# Fitting a minibinder to a TonB C-terminal domain

This site on a Hymenobacter TonB C-terminal domain-containing protein mixes nonpolar patches with charged side chains. A binder must cover the former while leaving the latter access to water or suitable partners.

Target: MLLHLYTSLLFLSHALAPASLPNASPEPPRSNYRAPGLLAALVGQVLNEAGAPLPGVVIVVQGSPGVASTNSDGRFLVPAPGADPVLVFSCSGYRAQTVVAPADGPLAVTMYALTGSGSDAATATTGATVSAGGSARAAALAFAEVMPAFTGGEVAYHTYLRQNAHYPARALEDNLAGAVFVGFVVDEQGRICDAEVVKGCGHGFDEEALRLVRLMPWWQPGRVAGRPVRVVRTLRIAFKAQQQ

Starting binder: SDVLDEVDDLDDDSSPEEILEVFQELLDEFEELIEESGEDLKEPREGLEYEKALHKALKKAIKKDPSFKDIALQAVKMFKNFYKQQKEVLFDN

In silico complex, binder last:
């Protein structure tokens, strides 16, 4: 996503993106504008109800490709959060919490243990998938301590592709080859969600690549601090004559 | 490839300066990786910009409070995993 070009993040990232020039803007900022360096990060702390720090809490900032987590002191840092950032806090065994925060912290968050009769730790991030700007992808991490992986590893992945890929008839007739980049979310259970073509090559390849991804078995989920998390993945699916 | 080993060698005993230096090296390697790929994909470029912002913010925060070192350590190890995944996407599967 090119948010760094279109949002106040770009203006806040003046100190973060040296090639970013405030050039021919129709409404140039006045000299009494506050320096963006003061607001380059949002820091905070997450505690439980007893006031003890919560390590390993996952923090997703809506509209940001990255993720933050809490350290052993329950502290976290979010770079260049923009104005009125929306943060989703997730921790296994705790109710997910959405906070609208000022960009200039520090932010103190108390998380509440799940108190119902439910024992489902997987609920910690389910609510986060609905808070993104029109896409559950915005509530997912771009990277994790353990990245999600096709169950059975690389060999199983290539076996799946060989056994299940259908070469599009039009592309086969025209002796065409290509690669499709498919983006999706691997959820906390390893399920594939929100699959879409992020860069296609047409000729029926795009539809086939989507079909292949949507039919995959459940993956091994990504993890942060030992907890399963939602992670965005992109796969490059290449169609060569021998893959039929 | 040498930078990925440097990240793996970082631990809780590493200095903040060492962690931030390795983080910067990984940023440089990742930017070069994207340029060498020739692919015009949004995800690697947005990830690079995020990691640049994170590195800058951590450097400033650690000057004020060295306890942010552990966040920096986790961040560079997560960035390494992103690097490896993006290399697979950009060059070969």
């Amino acid at each position: 996503m090119l948010l760094h070009l279109y949002t106040s993040l770009l203006f806040l990232s003046h100190a973060l993106a040296p090639a970013s020039l405030p050039n021919a803007s129709p409404e140039p900022p006045r000299s009494n504008y506050r320096a963006p360096g003061l607001l380059a990060a949002l820091v905070g702390q997450v505690l439980n109800e007893a006031g003890a720090p919560l390590p390993g809490v996952v923090i997703v900032v809506q509209g940001s490709p990255g993720v933050a987590s809490t350290n052993s002191d329950g502290r976290f840092l979010v770079p260049a959060p923009g104005a009125d950032p929306v943060l989703v806090f997730s921790c296994s065994g705790y109710r997910a919490q959405t906070v609208v925060a000022p960009a200039d912290g520090p932010l103190a968050v108390t998380m509440y243990a799940l108190t119902g009769s439910g024992s489902d730790a997987a609920t910690a991030t389910t609510g986060a998938t609905v808070s993104a700007g029109g896409s559950a992808r915005a509530a997912a991490l771009a990277f994790a301590e353990v990245m999600p992986a096709f169950t059975g590893g690389e060999v199983a992945y290539h076996t799946y592709l060989r056994q299940n890929a259908h070469y599009p008839a039009r592309a086969l007739e025209d002796n065409l080859a290509g690669a499709v980049f498919v983006g999706f979310v691997v959820d906390e259970q390893g399920r594939i969600c929100d699959a879409e073509v992020v860069k296609g090559c047409g000729h029926g390849f795009d539809e086939e690549a989507l079909r292949l991804v949507r039919l995959m078995p459940w993956w091994q989920p990504g993890r942060v601090a030992g907890r399963p998390v939602r992670v965005v993945r992109t796969l490059r699916i290449a169609f060569k004559a021998q893959q039929q | 490839s040498d930078v990925l080993d440097e990240v793996d060698d970082l631990d809780d005993d590493s200095s903040p300066e060492e962690i931030l230096e390795v983080f910067q090296e990984l940023l440089d390697e990742f930017e070069e990786l994207i340029e060498e790929s020739g692919e015009d994909l949004k995800e690697p470029r947005e990830g690079l910009e995020y990691e640049k912002a994170l590195h800058k913010a951590l450097k400033k925060a650690i000057k004020k409070d060295p306890s942010f070192k552990d966040i920096a350590l986790q961040a560079v190890k997560m960035f390494k995993n992103f690097y490896k995944q993006q290399k697979e996407v950009l060059f070969d599967n």

All structures and effects here are computational: prediction, not an assay, decides each outcome. Every substitution is on the binder, and each design is compared with the template, the best design so far.

## Ala53Phe, Gln85Glu and Asn93Asp

Ala53 grazes target Pro79 and Ala80, Gln85 rests against target Met147 and Arg233, and Asn93 brushes target His158 and Arg236. For this binder, the substitutions are predicted to hinder binding severely. No reliable pose emerges to show why.

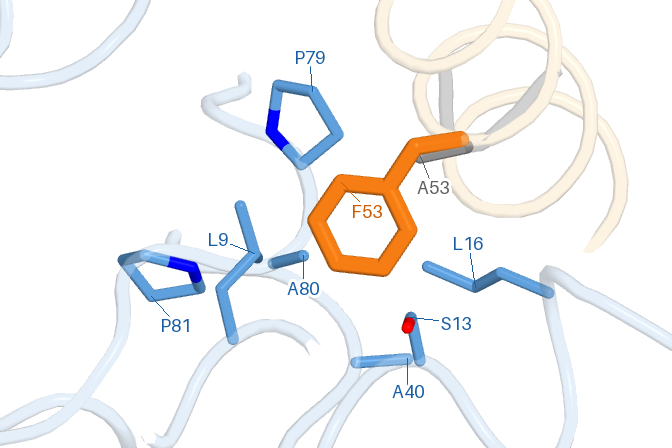
Ala53Phe overlaid on the template's pose near target Pro79 and Ala80, with the old side chain gray, the new orange and target residues blue. The close-ups each come from a single predicted structure, whose polar contacts are dashed; the text follows the consensus of the predictions, so the two can differ.

## Phe82Tyr and Gln85Tyr

Phe82 lies against target Phe143, and Gln85 against target Met147 and Arg233. With both tyrosines, predicted affinity falls far below the template's. The binder cannot be placed confidently; crowding at position 85 is one untested possibility.

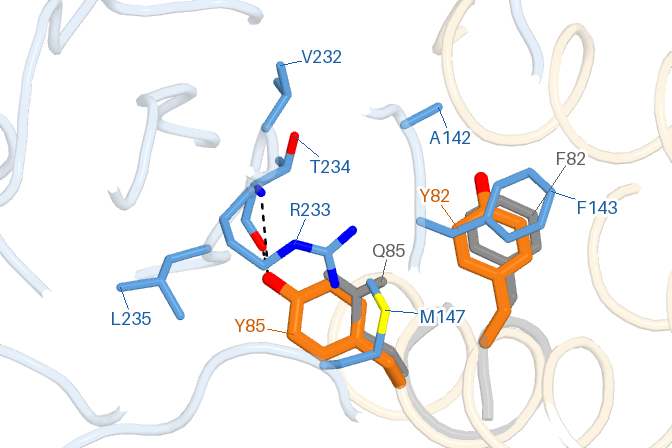
Phe82Tyr and Gln85Tyr near target Phe143, Met147 and Arg233.

## Gln86Trp

Gln86, in helix 4, has no lasting target contact. With tryptophan here, modelled binding improves. Trp86 meets target Thr234, and binder Phe82 gains target Ala142. The large indole probably covers surface that glutamine leaves open. This becomes the template.

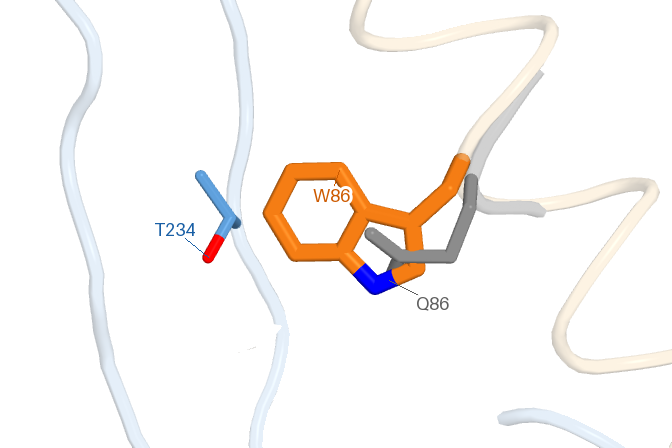
Gln86Trp beside target Thr234.

## Glu39Asp and Phe68Met

Loop residue Glu39 touches target Phe181 and forms a salt bridge with target Lys199; Phe68 contacts target Val43, Arg75 and Leu77. The pair is predicted to be binding-neutral, so the template stays. Asp39 keeps only the bridge, and Met68 loses only Val43. Preserving charge and hydrophobicity may be enough here.

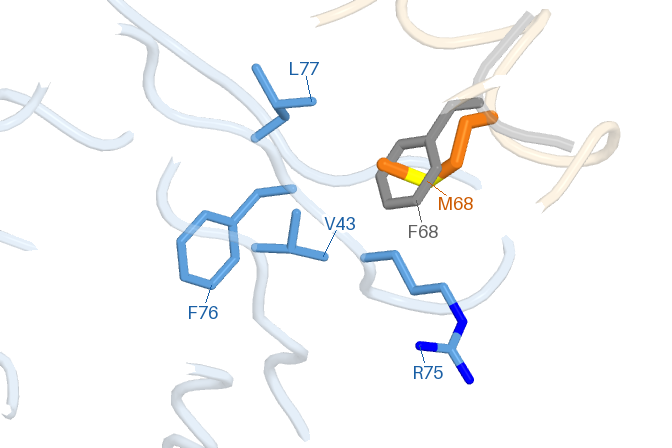
Phe68Met near target Val43, Arg75 and Leu77.

## Met78Ala and Leu90Ser

Met78 nestles among target Val67, Phe143, Ala144 and Glu145, while Leu90 skims target Phe181. This design's computed affinity drops sharply. Neither small replacement holds a contact, the pose shifts, and binder Glu43, Glu51 and Phe82 lose interactions. Removing methionine's broad packing is the likelier cause, though it is not isolated.

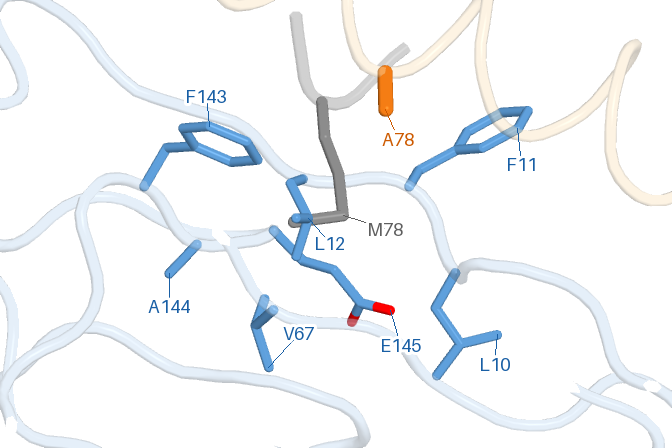
Met78Ala near target Val67, Phe143, Ala144 and Glu145.

## Glu43Ala and Leu90Asn

Glu43, in helix 3, hydrogen-bonds to target Thr234, and Leu90 lies at the edge of target Phe181. Predicted binding worsens greatly, leaving no trustworthy pose. Both designs that make Leu90 polar fare badly, so it may matter more than its light contact suggests.

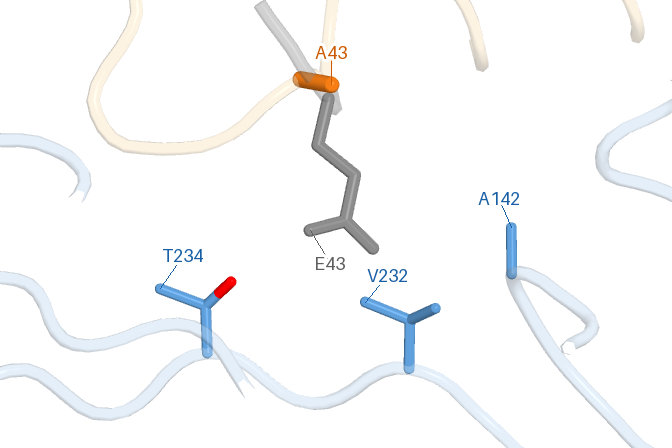
Glu43Ala overlaid on the template's pose near target Thr234.

## Leu41Pro, Glu43Lys and Ser67Gly

Leu41 contacts target Phe181 and Lys199; Glu43 and Ser67 hydrogen-bond to target Thr234 and Arg75, respectively. Together, the substitutions are expected to hinder binding. The binder sits differently, with Pro41 and Lys43 disengaged and Gly67 bonding to Arg75 through its backbone. Lost packing and reversed charge could both contribute.

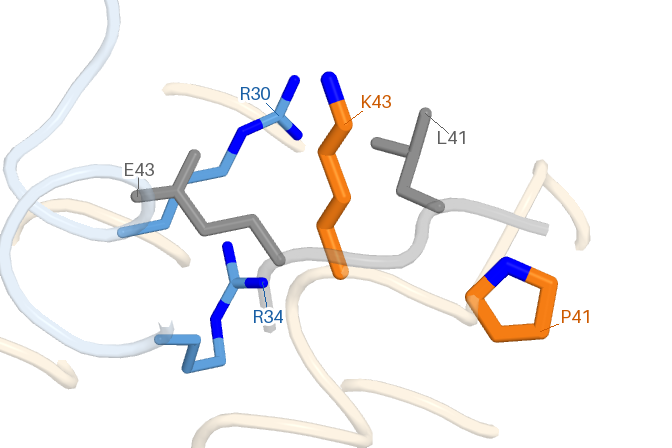
Leu41Pro and Glu43Lys near target Arg30 and Arg34, with the old binder overlaid on the new pose.

## Glu39Arg

Glu39 lies against target Phe181 and pairs with target Lys199. With arginine, predicted affinity decreases steeply and no dependable pose remains. A positive charge facing the lysine probably replaces attraction with repulsion.

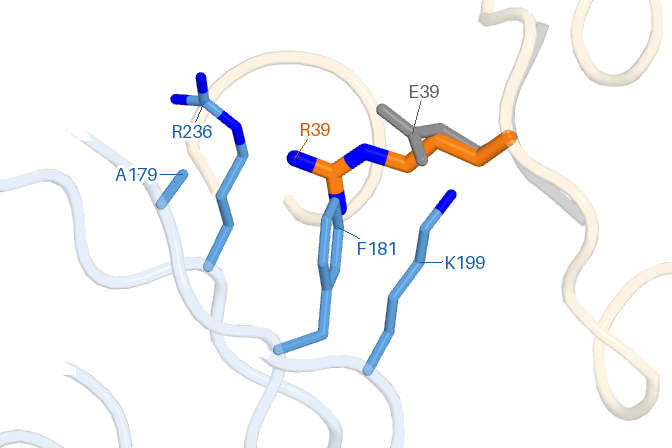
Glu39Arg overlaid on the template's pose near target Phe181 and Lys199.

## Phe82Leu

Phe82 covers target Ala142 and Phe143. With leucine, modelled binding holds, and the template stays. Leu82 retains Phe143, suggesting that an aromatic ring is optional. Elsewhere, binder Asn81 gains target Met147, while binder Glu43 and Glu51 lose their contacts.

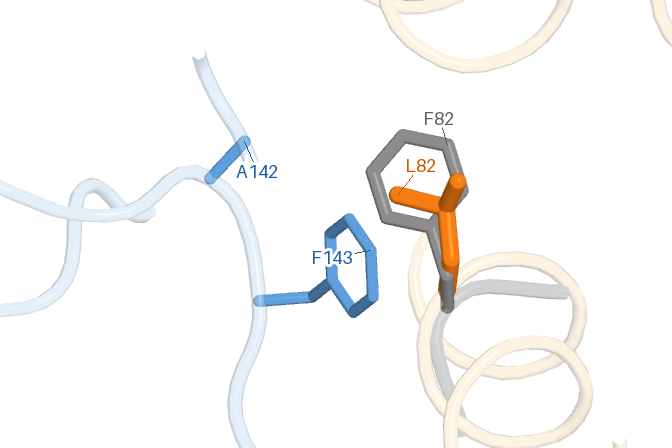
Phe82Leu beside target Ala142 and Phe143.

## Glu39Met, Glu43Asp and Phe82Tyr

Glu39 engages target Phe181 and Lys199, Glu43 bonds to target Thr234, and Phe82 covers target Ala142 and Phe143. This combination is predicted to help binding and becomes the template. Met39 keeps only Phe181, Tyr82 preserves both contacts, and Asp43 forms a salt bridge with target Arg137. That new pairing may explain the gain, but the three effects cannot be separated.

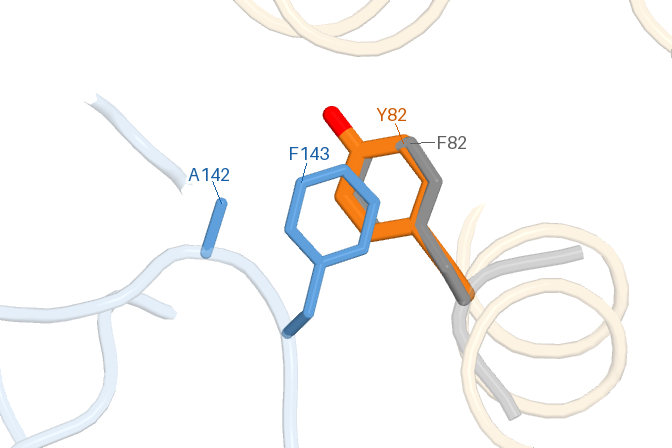
Phe82Tyr beside target Ala142 and Phe143.

## Met39Glu and Gln74Lys

Met39 touches target Phe181; Gln74 hydrogen-bonds to target Ser69 and Glu145. Computed affinity increases, making this the template. Glu39 restores the bridge to target Lys199, while Lys74 keeps Ser69 and adds a bridge to Glu145. Both charge pairs plausibly help, although binder Met78 loses target Val67.

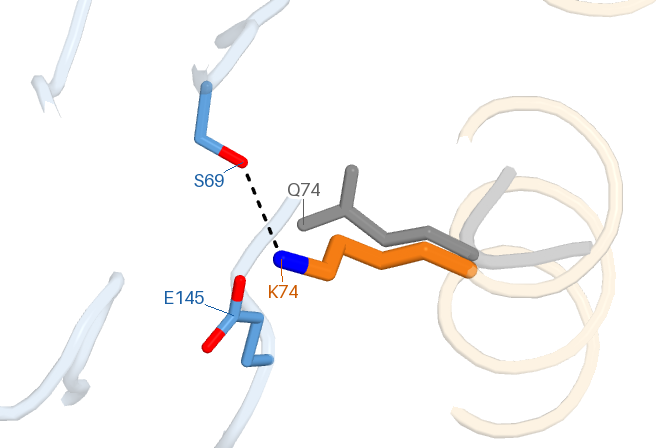
Gln74Lys beside target Ser69 and Glu145.

## Leu41Tyr, Phe68Tyr and Tyr82Phe

Leu41 contacts target Phe181 and Lys199, Phe68 target Val43 and Arg75, and Tyr82 target Ala142 and Phe143. Predicted binding worsens. Positions 41 and 82 keep their partners, but Tyr68 trades its own for target Leu77. Binder Leu58 loses Leu77, and binder Glu39 loses Phe181. The larger side chains may displace their neighbors.

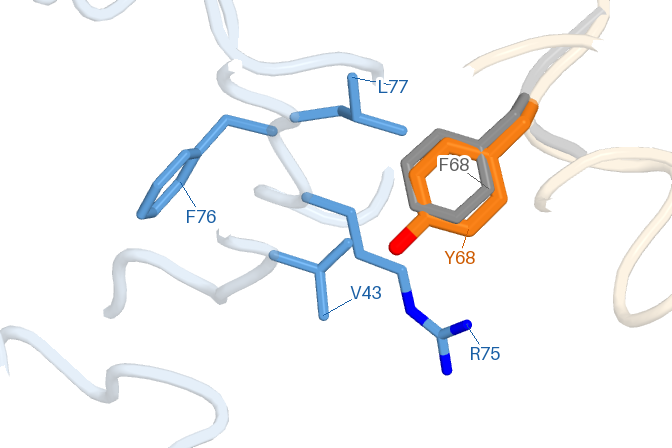
Phe68Tyr near target Val43, Arg75 and Leu77.

## Asn81Phe

Asn81 hydrogen-bonds to the backbone of target Glu145. For this binder, phenylalanine is expected to hinder binding. Its ring only grazes target Glu145 and Met147, apparently too little to repay the lost hydrogen bond.

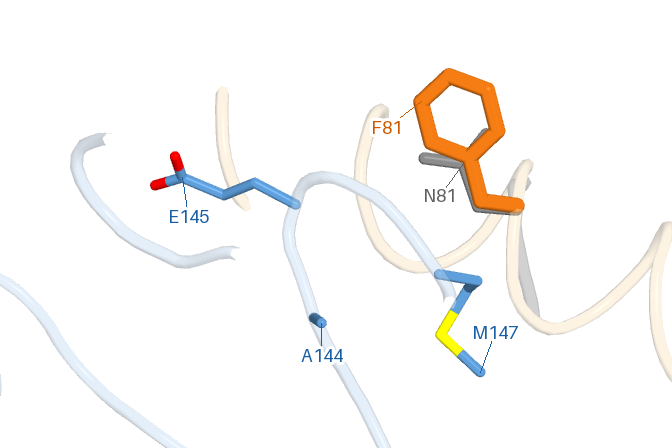
Asn81Phe near target Glu145 and Met147.

## Tyr50Phe, Val89Phe and Asn93Gln

Tyr50 spans target Pro65, Gly66, Pro79 and Phe143; Val89 meets target Phe181 and Thr234; Asn93 hydrogen-bonds to target Arg236. Modelled affinity falls far below the template's, with no credible pose. Extra bulk at 89 could clash, but the cause is unresolved.

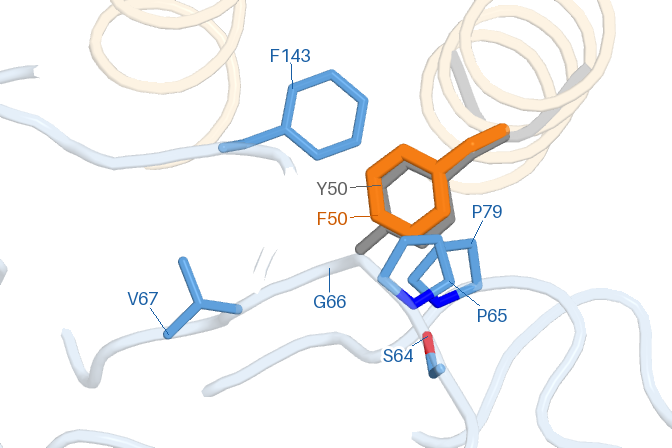
Tyr50Phe overlaid on the template's pose near target Pro65, Gly66, Pro79 and Phe143.

## Gln85Glu

Gln85 contacts target Met147 and Arg233, hydrogen-bonding to the latter. With glutamate, predicted binding holds, and the template stays. Glu85 keeps both contacts and forms a salt bridge with Arg233, while binder Asn93 trades its hydrogen bond to target Arg236 for packing. The cost of desolvating a charge may offset the bridge.

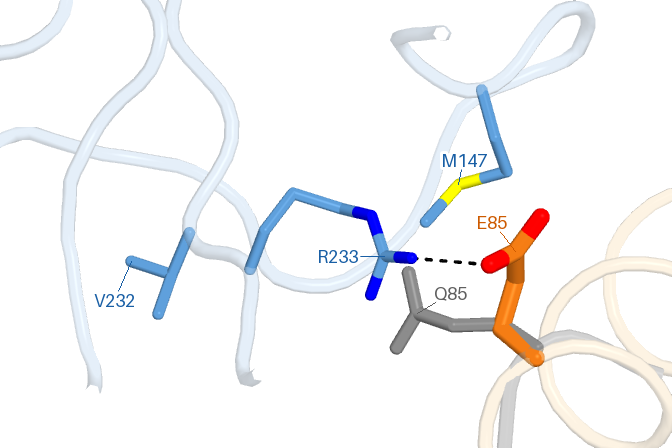
Gln85Glu beside target Met147 and Arg233.

## The resulting binder

The best design carries Glu43Asp, Gln74Lys, Phe82Tyr and Gln86Trp. It has a confidently modelled interface and is predicted to bind far better than the starting binder.

Final binder: SDVLDEVDDLDDDSSPEEILEVFQELLDEFEELIEESGEDLKDPREGLEYEKALHKALKKAIKKDPSFKDIALKAVKMFKNYYKQWKEVLFDN

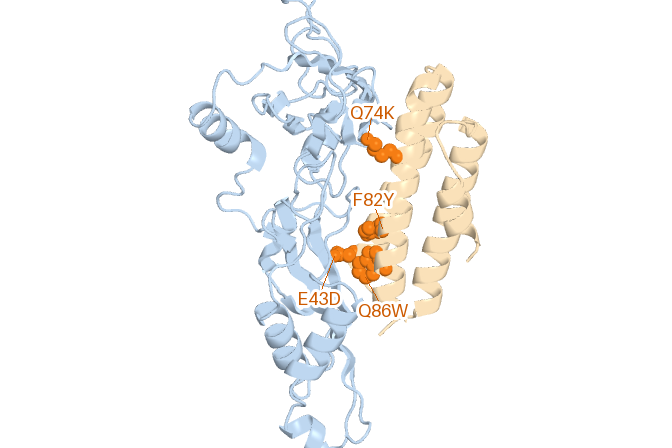
The final complex, with target pale blue, binder pale orange and side chains changed from the start as orange spheres.

## What this target wants

The predictions favor nonpolar coverage of target Phe143 by binder Tyr50, Met78 and a large residue at 82, and of target Phe181 by binder Leu41 and Val89. Binder Trp86, against target Thr234, gives the only gain isolated to one substitution. At binder position 68, phenylalanine or methionine appears acceptable.

Around this packing, they favor complementary charges: binder Glu39 facing target Lys199, binder Asp43 facing target Arg137, and binder Lys74 facing target Glu145. Binder position 81 suits a hydrogen-bonding side chain, and 85 accepts glutamine or glutamate.

They disfavor arginine at binder position 39 and phenylalanine at 81. Shrinking Met78, making Leu90 polar and adding bulk at 53, 85 or 89 also look risky, though that evidence comes only from combined substitutions.